Reading an interface: nanobody mutations against a SEL1-like repeat protein

The surface that the binder covers is mostly helical. It belongs to a SEL1-like repeat protein from Butyricicoccus, a kind of protein built from pairs of helices stacked side by side. Tyrosines and aliphatic side chains give this face a greasy middle, while acidic and basic residues are scattered around it, so a binder has to satisfy both characters at once. The binder is a nanobody, a single antibody domain that reaches its target mainly through three variable loops, CDR1, CDR2 and CDR3. Everything here, structures and outcomes alike, is computed; nothing has been measured in an assay.

Target sequence: MKHINPGEQFRIPMDAVEDDVEKSGNKRLKTIWEKIQQEQDVDAMEYMSLAYIYGNSGLPASLEKGIGFLHLAAQGGCTTAQHYMADCYAYGIGVPQNIGLACRYYRLSTQDSDDELRETARRQLERLQTY

Starting binder sequence: EVKLVESGGGLVQPGGSLRLSCAASGSLRRFKTLGWYRQTPGKQRDLVADIIGIFILNYGDSVKGRFTISRDNTKNTVYLQMNSLKPEDTAVYYCYGETYSDNDYWGQGTQVTVSS

Modelled complex:
């Protein structure tokens, strides 16, 4: 499935990430990083995104790297990451605000089988439509 | 129908560290706010830290710089890393969540005691 591609602004500096992971000394983070590289594991990408956003697991906080992994996970079909990318576009977090892209990502995220996730996405779509 | 269960509390010496965990019985994405409160006997619950969405983090003044809140959606778990603990951090710590439907959920609490 081809996802929305907003261009090269979401490049992940792979060498810098490798260095961050090594300096962390965190075994779980190393395993997560290996899953991303070897398996393109979208859940591992989502984990890495939040780890960078919060600066946990021994990582230096970085919104840019966090959103880069979030976008990568969303492109890979992770519905959680698609929902969060929609939030980024809805509120201009790390990207210019774009209501059209926010709505498209919220709709993609409703393909999740979890009723709670679908309801949350639907409520956000309704709120955005009142602008 | 959502349950929040805290763990990781205990006895620790001043200057030490603890990591609290709050496991949710369902997806964390349903919550617009997730956080930690603490309470000493005879006092109201005080905000320790919360996350609004995934991007907005708030901390109580007395813990800023020492405590870090985070979340791991793959484990449906919220964390509180507590460093440089002081005796005044002694309290029962409660996990808190507020859904997008404005329903509040509280854990049962975990005791943290900072004492030599």
């Amino acid at each position: 499935m081809k996802h929305i591609n907003p261009g090269e602004q979401f490049r992940i500096p792979m060498d810098a990430v490798e260095d961050d992971v090594e300096k962390s000394g965190n075994k779980r983070l190393k395993t997560i990083w290996e899953k991303i590289q070897q398996e393109q594991d979208v859940d591992a990408m989502e984990y890495m995104s939040l780890a960078y956003i919060y600066g946990n697991s021994g990582l230096p906080a970085s919104l840019e790297k966090g959103i880069g992994f979030l976008h990568l996970a969303a492109q890979g079909g992770c519905t959680t990451a698609q929902h969060y990318m929609a939030d980024c576009y809805a509120y201009g977090i790390g990207v210019p605000q774009n209501i059209g892209l926010a709505c498209r990502y919220y709709r993609l995220s409703t393909q999740d089988s979890d009723d709670e996730l679908r309801e949350t996405a639907r409520r956000q779509l309704e709120r955005l439509q009142t602008y | 129908e959502v349950k929040l269960v805290e763990s990781g509390g205990g006895l620790v010496q001043p200057g030490g560290s603890l990591r609290l965990s709050c496991a949710a019985s369902g997806s964390l994405r349903r919550f617009k706010t997730l956080g930690w409160y603490r309470q000493t006997p005879g006092k109201q619950r005080d905000l320790v830290a919360d996350i609004i969405g995934i991007f907005i983090l708030n901390y109580g003044d007395s813990v800023k710089g020492r405590f870090t809140i985070s979340r791991d959606n793959t484990k449906n778990t919220v964390y509180l890393q507590m460093n440089s603990l002081k005796p005044e951090d002694t309290a029962v710590y409660y996990c808190y969540g507020e859904t997008y439907s404005d329903n509040d959920y509280w854990g049962q609490g975990t005791q943290v005691t900072v004492s030599s």

Residues are numbered sequentially along each chain, not by an antibody scheme. In the modelled starting complex, binder F55 in CDR2 sits among target I53, L63, C88 and I93. Binder I51, I54 and L57, also in CDR2, lie near target Y54. In CDR1, binder R29 hydrogen-bonds to target T80 and binder R30 forms a salt bridge with target E116. Binder Y100 in CDR3 rests on target T120. The framework helps too, with binder D72 paired to target R28. Each mutant below is compared with the current lead, which at first is this starting design.

Q: Predict the direction in which I54V together with S101Y shifts affinity for the target.

A: Upward; affinity is predicted to rise, and this mutant becomes the current lead. In CDR2, V54 keeps what I54 had: contact with target L50 and Y84, and a hydrogen bond from its backbone to target Y54. In CDR3, S101 has only a glancing contact with target R123, whereas Y101 lies against R123 and its side chain hydrogen-bonds to the backbone of target E119. The larger, aromatic tyrosine probably helps by offering more contact surface, though the two mutations are not separated. The gain comes despite some losses, including the salt bridge between binder D72 and target R28.

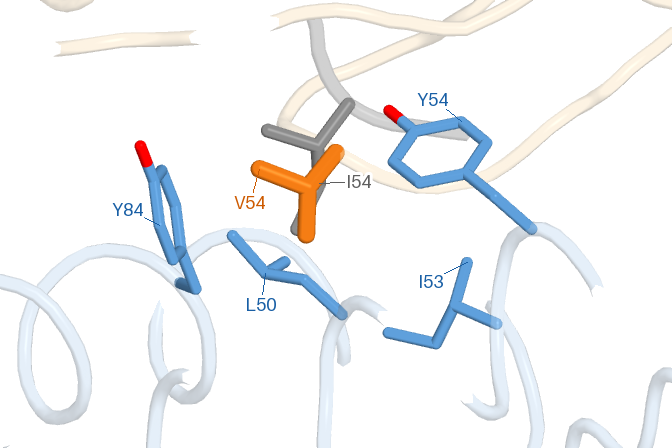
I54V beside target L50, I53, Y54 and Y84, with the old side chain in gray, the new one in orange and the target's residues in blue. Each close-up shows one of several predicted models, with close polar atoms joined by dashes; only those that persist from model to model count as bonds in the text.

Q: Should I expect K32F with Y100M to boost binding?

A: No, expect a large decline, by prediction; the current lead stays. In the lead, K32 in CDR1 sits near target R127, a like charge, and Y100 in CDR3 hydrogen-bonds to target H83 and D87 while touching H83, T120 and Q124. The model gives no reliable placement for the mutant, so its new contacts cannot be read. One likely cost is that methionine lacks the hydroxyl group with which tyrosine can serve polar neighbors. How much K32F contributes is unknown.

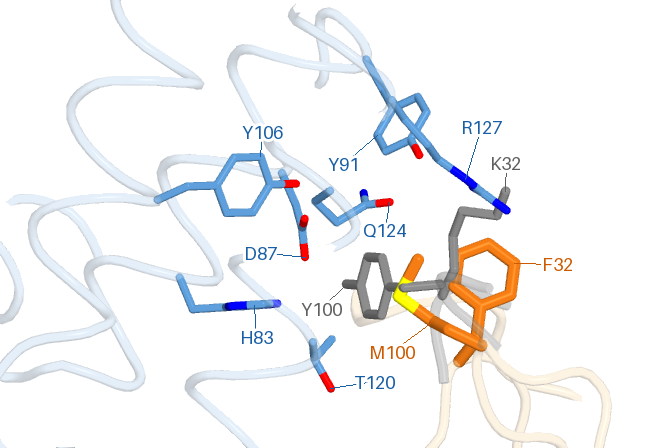
Y100M and K32F, shown with target H83, D87, Y91, Y106, T120, Q124 and R127.

Q: Is it true that F55Y plus I56V would leave binding to the target unaffected?

A: No, binding is predicted to drop, and the current lead is kept. Both positions are in CDR2. F55 is surrounded by target I53, L63, I67, L70, C88 and I93, a nearly all-greasy setting, while I56 touches target Y54. The mutant's pose is too uncertain to show what replaces these contacts. A plausible reason for the drop is that tyrosine brings a polar hydroxyl to a region that offers it little, but I56V may also play a part.

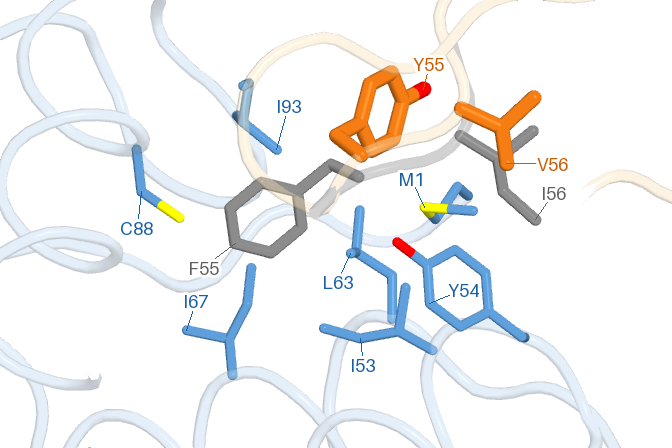
F55Y and I56V near target M1, I53, Y54, L63, I67, C88 and I93.

Q: Tell me if I52F and V54M, made together, compromise binding.

A: Yes, binding is predicted to be badly compromised, so the current lead does not change. I52 in CDR2 touches target Y91. Its near neighbor V54 touches target L50 and Y84 and holds the backbone hydrogen bond to target Y54. No trustworthy pose emerges for F52 or M54. Both new side chains are larger than the ones they replace, so crowding is a reasonable suspicion, but the model cannot confirm it or say which mutation matters more.

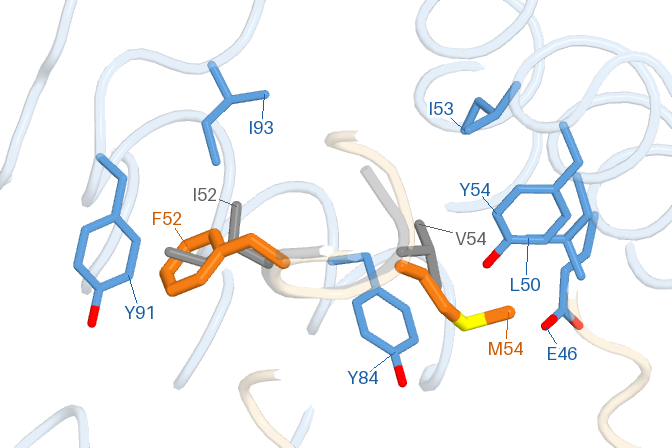
V54M and I52F with target E46, L50, I53, Y54, Y84, Y91 and I93.

Q: Does the variant carrying G53L and F55L hold on to the target more tightly?

A: Seemingly yes, and by a wide margin in the prediction; it becomes the current lead. G53 in CDR2 has only a slight contact with target D87, while L53 reaches D87, Y91 and I93. L55 keeps most of F55's surroundings, touching target I53, L63, I67, C88 and I93 and giving up only L70. The likeliest gain is the extra nonpolar surface at 53, set against the ring of Y91 and the side chain of I93. Because the two leucines arrive together, neither can claim the improvement alone. Nearby, binder I56 now touches target I93, and binder R71 hydrogen-bonds to target Y84.

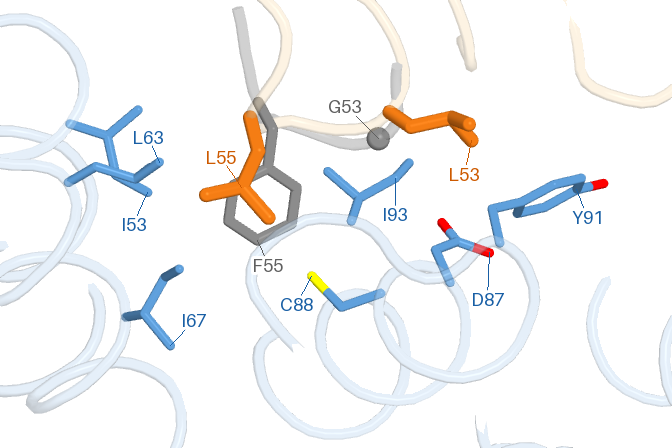
F55L and G53L among target I53, L63, I67, D87, C88, Y91 and I93.

Q: Is the variant with S27G and R29G a weaker or stronger partner for the target?

A: Weaker, it appears, and by a large predicted margin; the current lead stands. Both residues are in CDR1. S27 only grazes target D114. R29 does far more: it hydrogen-bonds to target T80, rests on T80 and L117, and forms salt bridges with target D112 and D114. G29 keeps only faint contact with target E116, L117 and T120, and G27 has no lasting contact. Glycine has no side chain to supply the positive charge that suits these aspartates, which probably accounts for much of the loss.

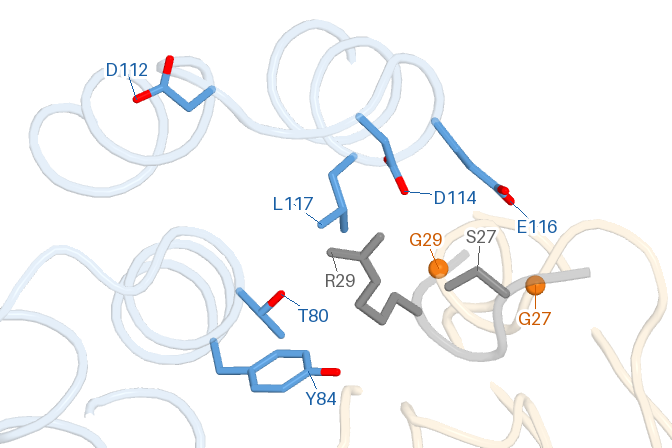
R29G and S27G facing target T80, Y84, D112, D114, E116 and L117.

Q: Predict the direction in which L53I with Y101S shifts affinity for the target.

A: Downward; affinity is predicted to drop, and the current lead remains. In CDR2, I53 touches the same target residues as L53: D87, Y91 and I93. In CDR3, Y101 lies against target R123, whereas S101 makes a hydrogen bond to it instead. The small serine gives up the broad contact of an aromatic ring, a possible reason for the decline. The change in shape at 53 could matter as well, even though its list of neighbors is unchanged.

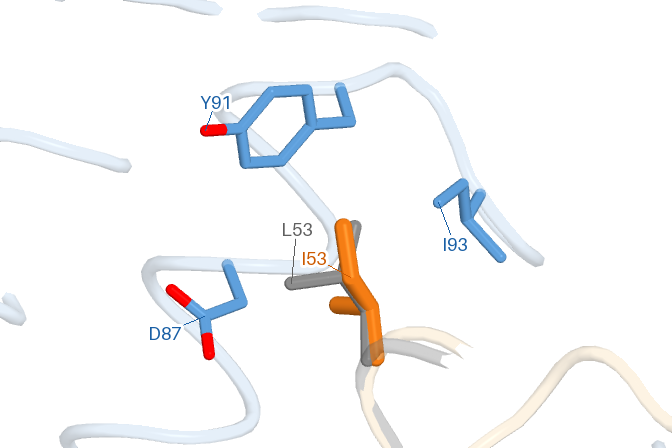
L53I next to target D87, Y91 and I93.

Q: Should I expect L53G combined with Y100R to boost binding?

A: No, expect a large decline, by prediction; the current lead is retained. L53 in CDR2 covers target D87, Y91 and I93, and Y100 in CDR3 hydrogen-bonds to D87 while touching D87 and T120. The mutant has no dependable pose, so the fate of R100 is unclear. Glycine at 53 removes the nonpolar side chain that covered Y91 and I93, which is a likely source of loss. This pairing alone does not show whether arginine at 100 helps or harms.

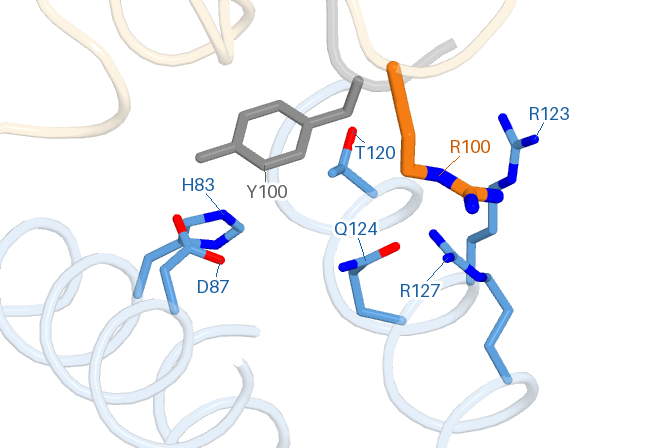
Y100R laid onto the earlier design's pose, with target H83, D87, T120, R123, Q124 and R127.

Q: Is it true that R30I and I51Y would leave binding to the target unaffected?

A: No, binding is predicted to drop sharply, and the current lead holds its place. In CDR1, R30 forms a salt bridge with target E116; I30 still touches E116 but cannot pair with its charge. In CDR2, Y51 stays against target Y54, just as I51 does. Binder R29 shifts its contacts too, losing its hydrogen bond to target T80 and its salt bridge with D114 while gaining others around H83 and T79. These changes do not settle why the predicted fall is so large, or which mutation drives it.

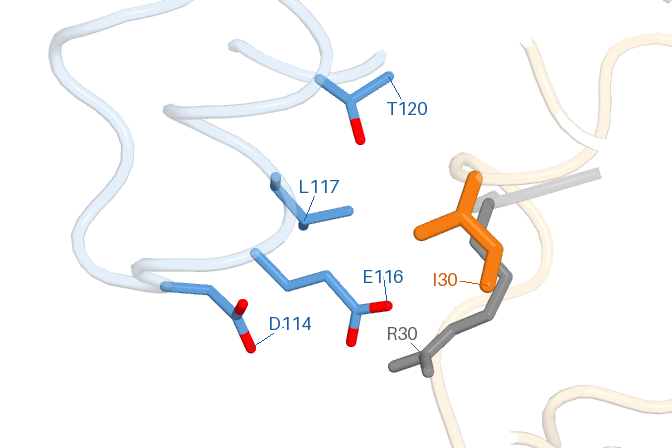
R30I close to target D114, E116, L117 and T120.

Q: Tell me if R30A and T99L together compromise binding.

A: They don't; the prediction is that they strengthen it, and this mutant becomes the current lead. A30 in CDR1 loses the salt bridge with target E116 but still touches that residue. In CDR3, T99 has no lasting contact, and L99 adds only a slight one with E116. Elsewhere, binder S27 gains a hydrogen bond to target D114, and binder Y101 now touches and hydrogen-bonds to target Q124. Those new contacts may repay the lost salt bridge, but the contacts at 30 and 99 do not themselves explain the gain.

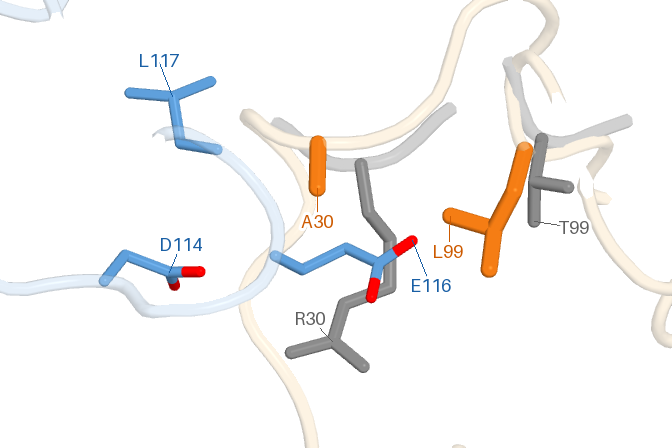
R30A and T99L by target D114, E116 and L117.

Q: Does the variant with L53I and L99M hold on to the target more tightly?

A: Seemingly not; its grip is predicted to loosen, and the current lead stays. I53 in CDR2 again meets the same target D87, Y91 and I93 as leucine does, and M99 in CDR3 grazes target E116 much as L99 does. The one clear loss is the hydrogen bond from binder Y100 to target H83. The contacts offer little more by way of explanation. Still, this is the second mutant carrying L53I to be predicted weaker, each time with a different partner mutation.

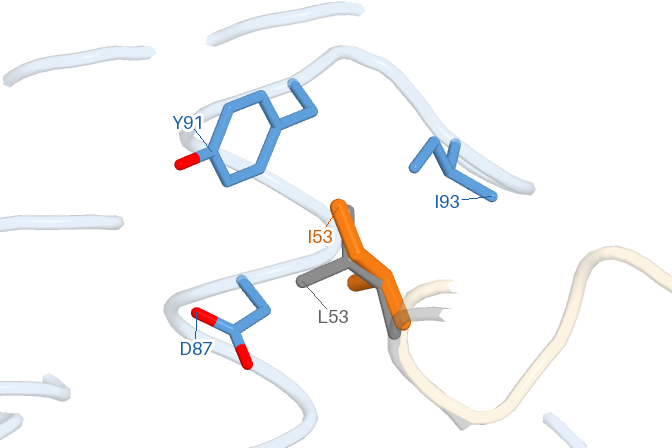
L53I with target D87, Y91 and I93.

Q: Is the variant with I51M and Y101Q a weaker or stronger partner for the target?

A: Weaker, it appears from the prediction, so the current lead is unchanged. M51 in CDR2 keeps its contact with target Y54. In CDR3, Y101 rests on target R123 and Q124 and hydrogen-bonds to Q124, while Q101 barely reaches R123. Glutamine is polar but has no aromatic ring, so the lost contact surface is a likely part of the cost. Contacts from binder S27 to target D114 and from binder A30 to target E116 also disappear, and I51M cannot be cleared of blame.

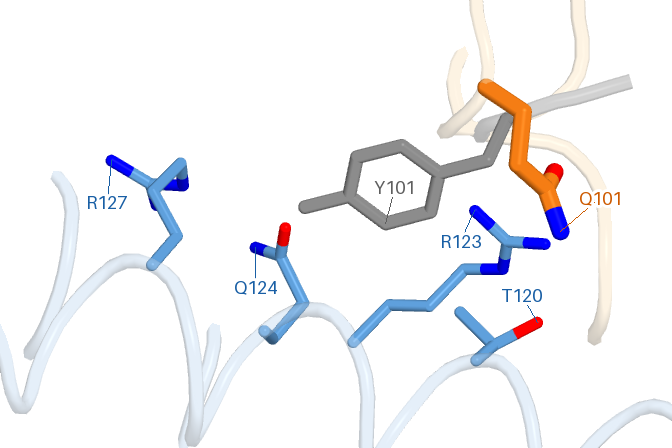
Y101Q near target T120, R123, Q124 and R127.

Q: Predict the direction in which R29I with I51A shifts affinity for the target.

A: Downward; affinity is predicted to drop a long way, and the current lead remains. In CDR1, R29 hydrogen-bonds to target T80 and forms salt bridges with D112 and D114. I29 instead makes contact with target H83, Y84 and L117. An uncharged isoleucine cannot answer the two aspartates, which probably hurts. In CDR2, A51 still touches target Y54, but with a smaller side chain, so its share in the drop stays open.

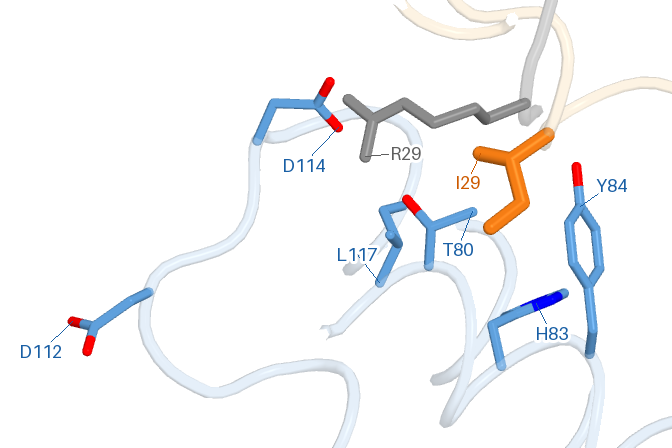
R29I with target T80, H83, Y84, D112, D114 and L117.

Q: Should I expect L28I plus Y100R to boost binding?

A: Yes, a boost is predicted, and this mutant becomes the current lead. Residue 28 in CDR1 has no lasting contact with the target before or after. In CDR3, Y100 hydrogen-bonds to target H83 and D87 and touches D87, T120 and Q124; R100 gives up H83 and Q124 but forms a salt bridge with D87 and stays against T120. Opposite charges at 100 and D87 are the likely attraction. Y100R also appears in the much weaker mutant with L53G, so its effect may depend on what surrounds it.

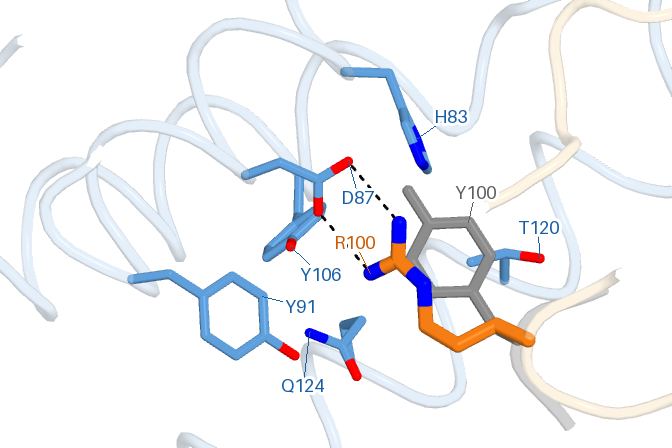
Y100R facing target H83, D87, Y91, Y106, T120 and Q124.

Q: Is it true that S27T and L55Q would leave binding to the target unaffected?

A: No, binding is predicted to drop, and the current lead is kept. In CDR1, S27 hydrogen-bonds to target D114, while T27 barely touches it. In CDR2, L55 touches target I53, L63, I67, C88 and I93; Q55 keeps I53, L63 and I93 but loses the other two. A polar glutamine is probably a poor match for this greasy patch, though the weakened contact at 27 may add to the decline.

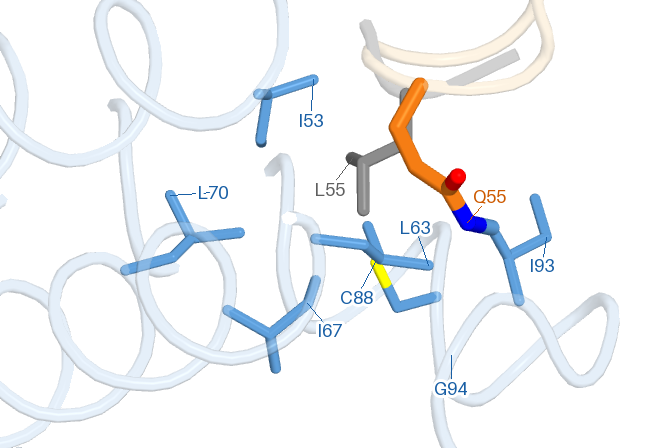
L55Q among target I53, L63, I67, L70, C88, I93 and G94.

The best design overall is therefore the mutant that adds L28I and Y100R. Compared with the start, it carries L28I, R30A, G53L, I54V, F55L, T99L, Y100R and S101Y, and it is predicted to bind far better.

Final binder sequence: EVKLVESGGGLVQPGGSLRLSCAASGSIRAFKTLGWYRQTPGKQRDLVADIILVLILNYGDSVKGRFTISRDNTKNTVYLQMNSLKPEDTAVYYCYGELRYDNDYWGQGTQVTVSS

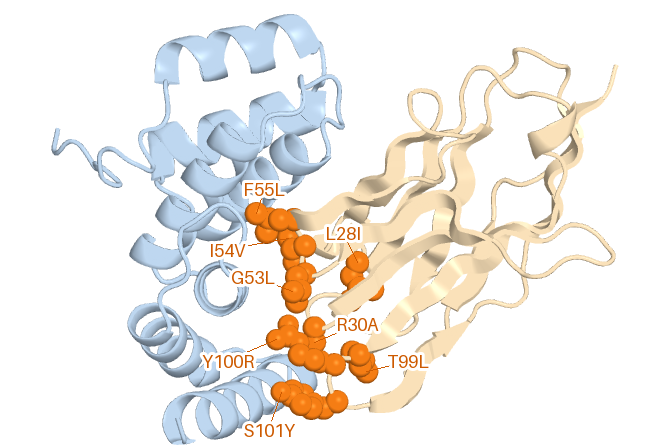
The whole final complex, with the target in pale blue, the binder in pale orange and the side chains that differ from the start as orange spheres.

What does this target want from a binder? The predictions favor a nonpolar CDR2 center. Position 55 suits leucine, against target I53, L63, I67, C88 and I93, and the mutants with tyrosine or glutamine there fall. Position 53 also suits leucine, beside target Y91 and I93; the mutants with isoleucine or glycine do worse. Valine serves well at 54, while methionine appears only in a mutant that falls badly. Isoleucine at 51 looks worth keeping, since tyrosine, methionine and alanine all come with declines, but always alongside another mutation.

Around that center, the predictions favor selective polarity. Arginine at 29 suits the acidic neighborhood of target D112 and D114, and both mutants that lose it fall far, although the final model shows R29 touching T80 and bonding through its backbone to Y84 instead. Position 100 wants a side chain that can engage target D87, as tyrosine and arginine both do. Position 101 favors tyrosine near target R123 and Q124 over serine or glutamine. A salt bridge is not always essential: alanine at 30 is accepted despite losing the one to target E116.

The things to avoid, then, are polar side chains at 55, an empty position 53, and an uncharged replacement for R29. Most of these lessons come from paired mutations, so they are best treated as leads for single-mutation tests, not as settled rules.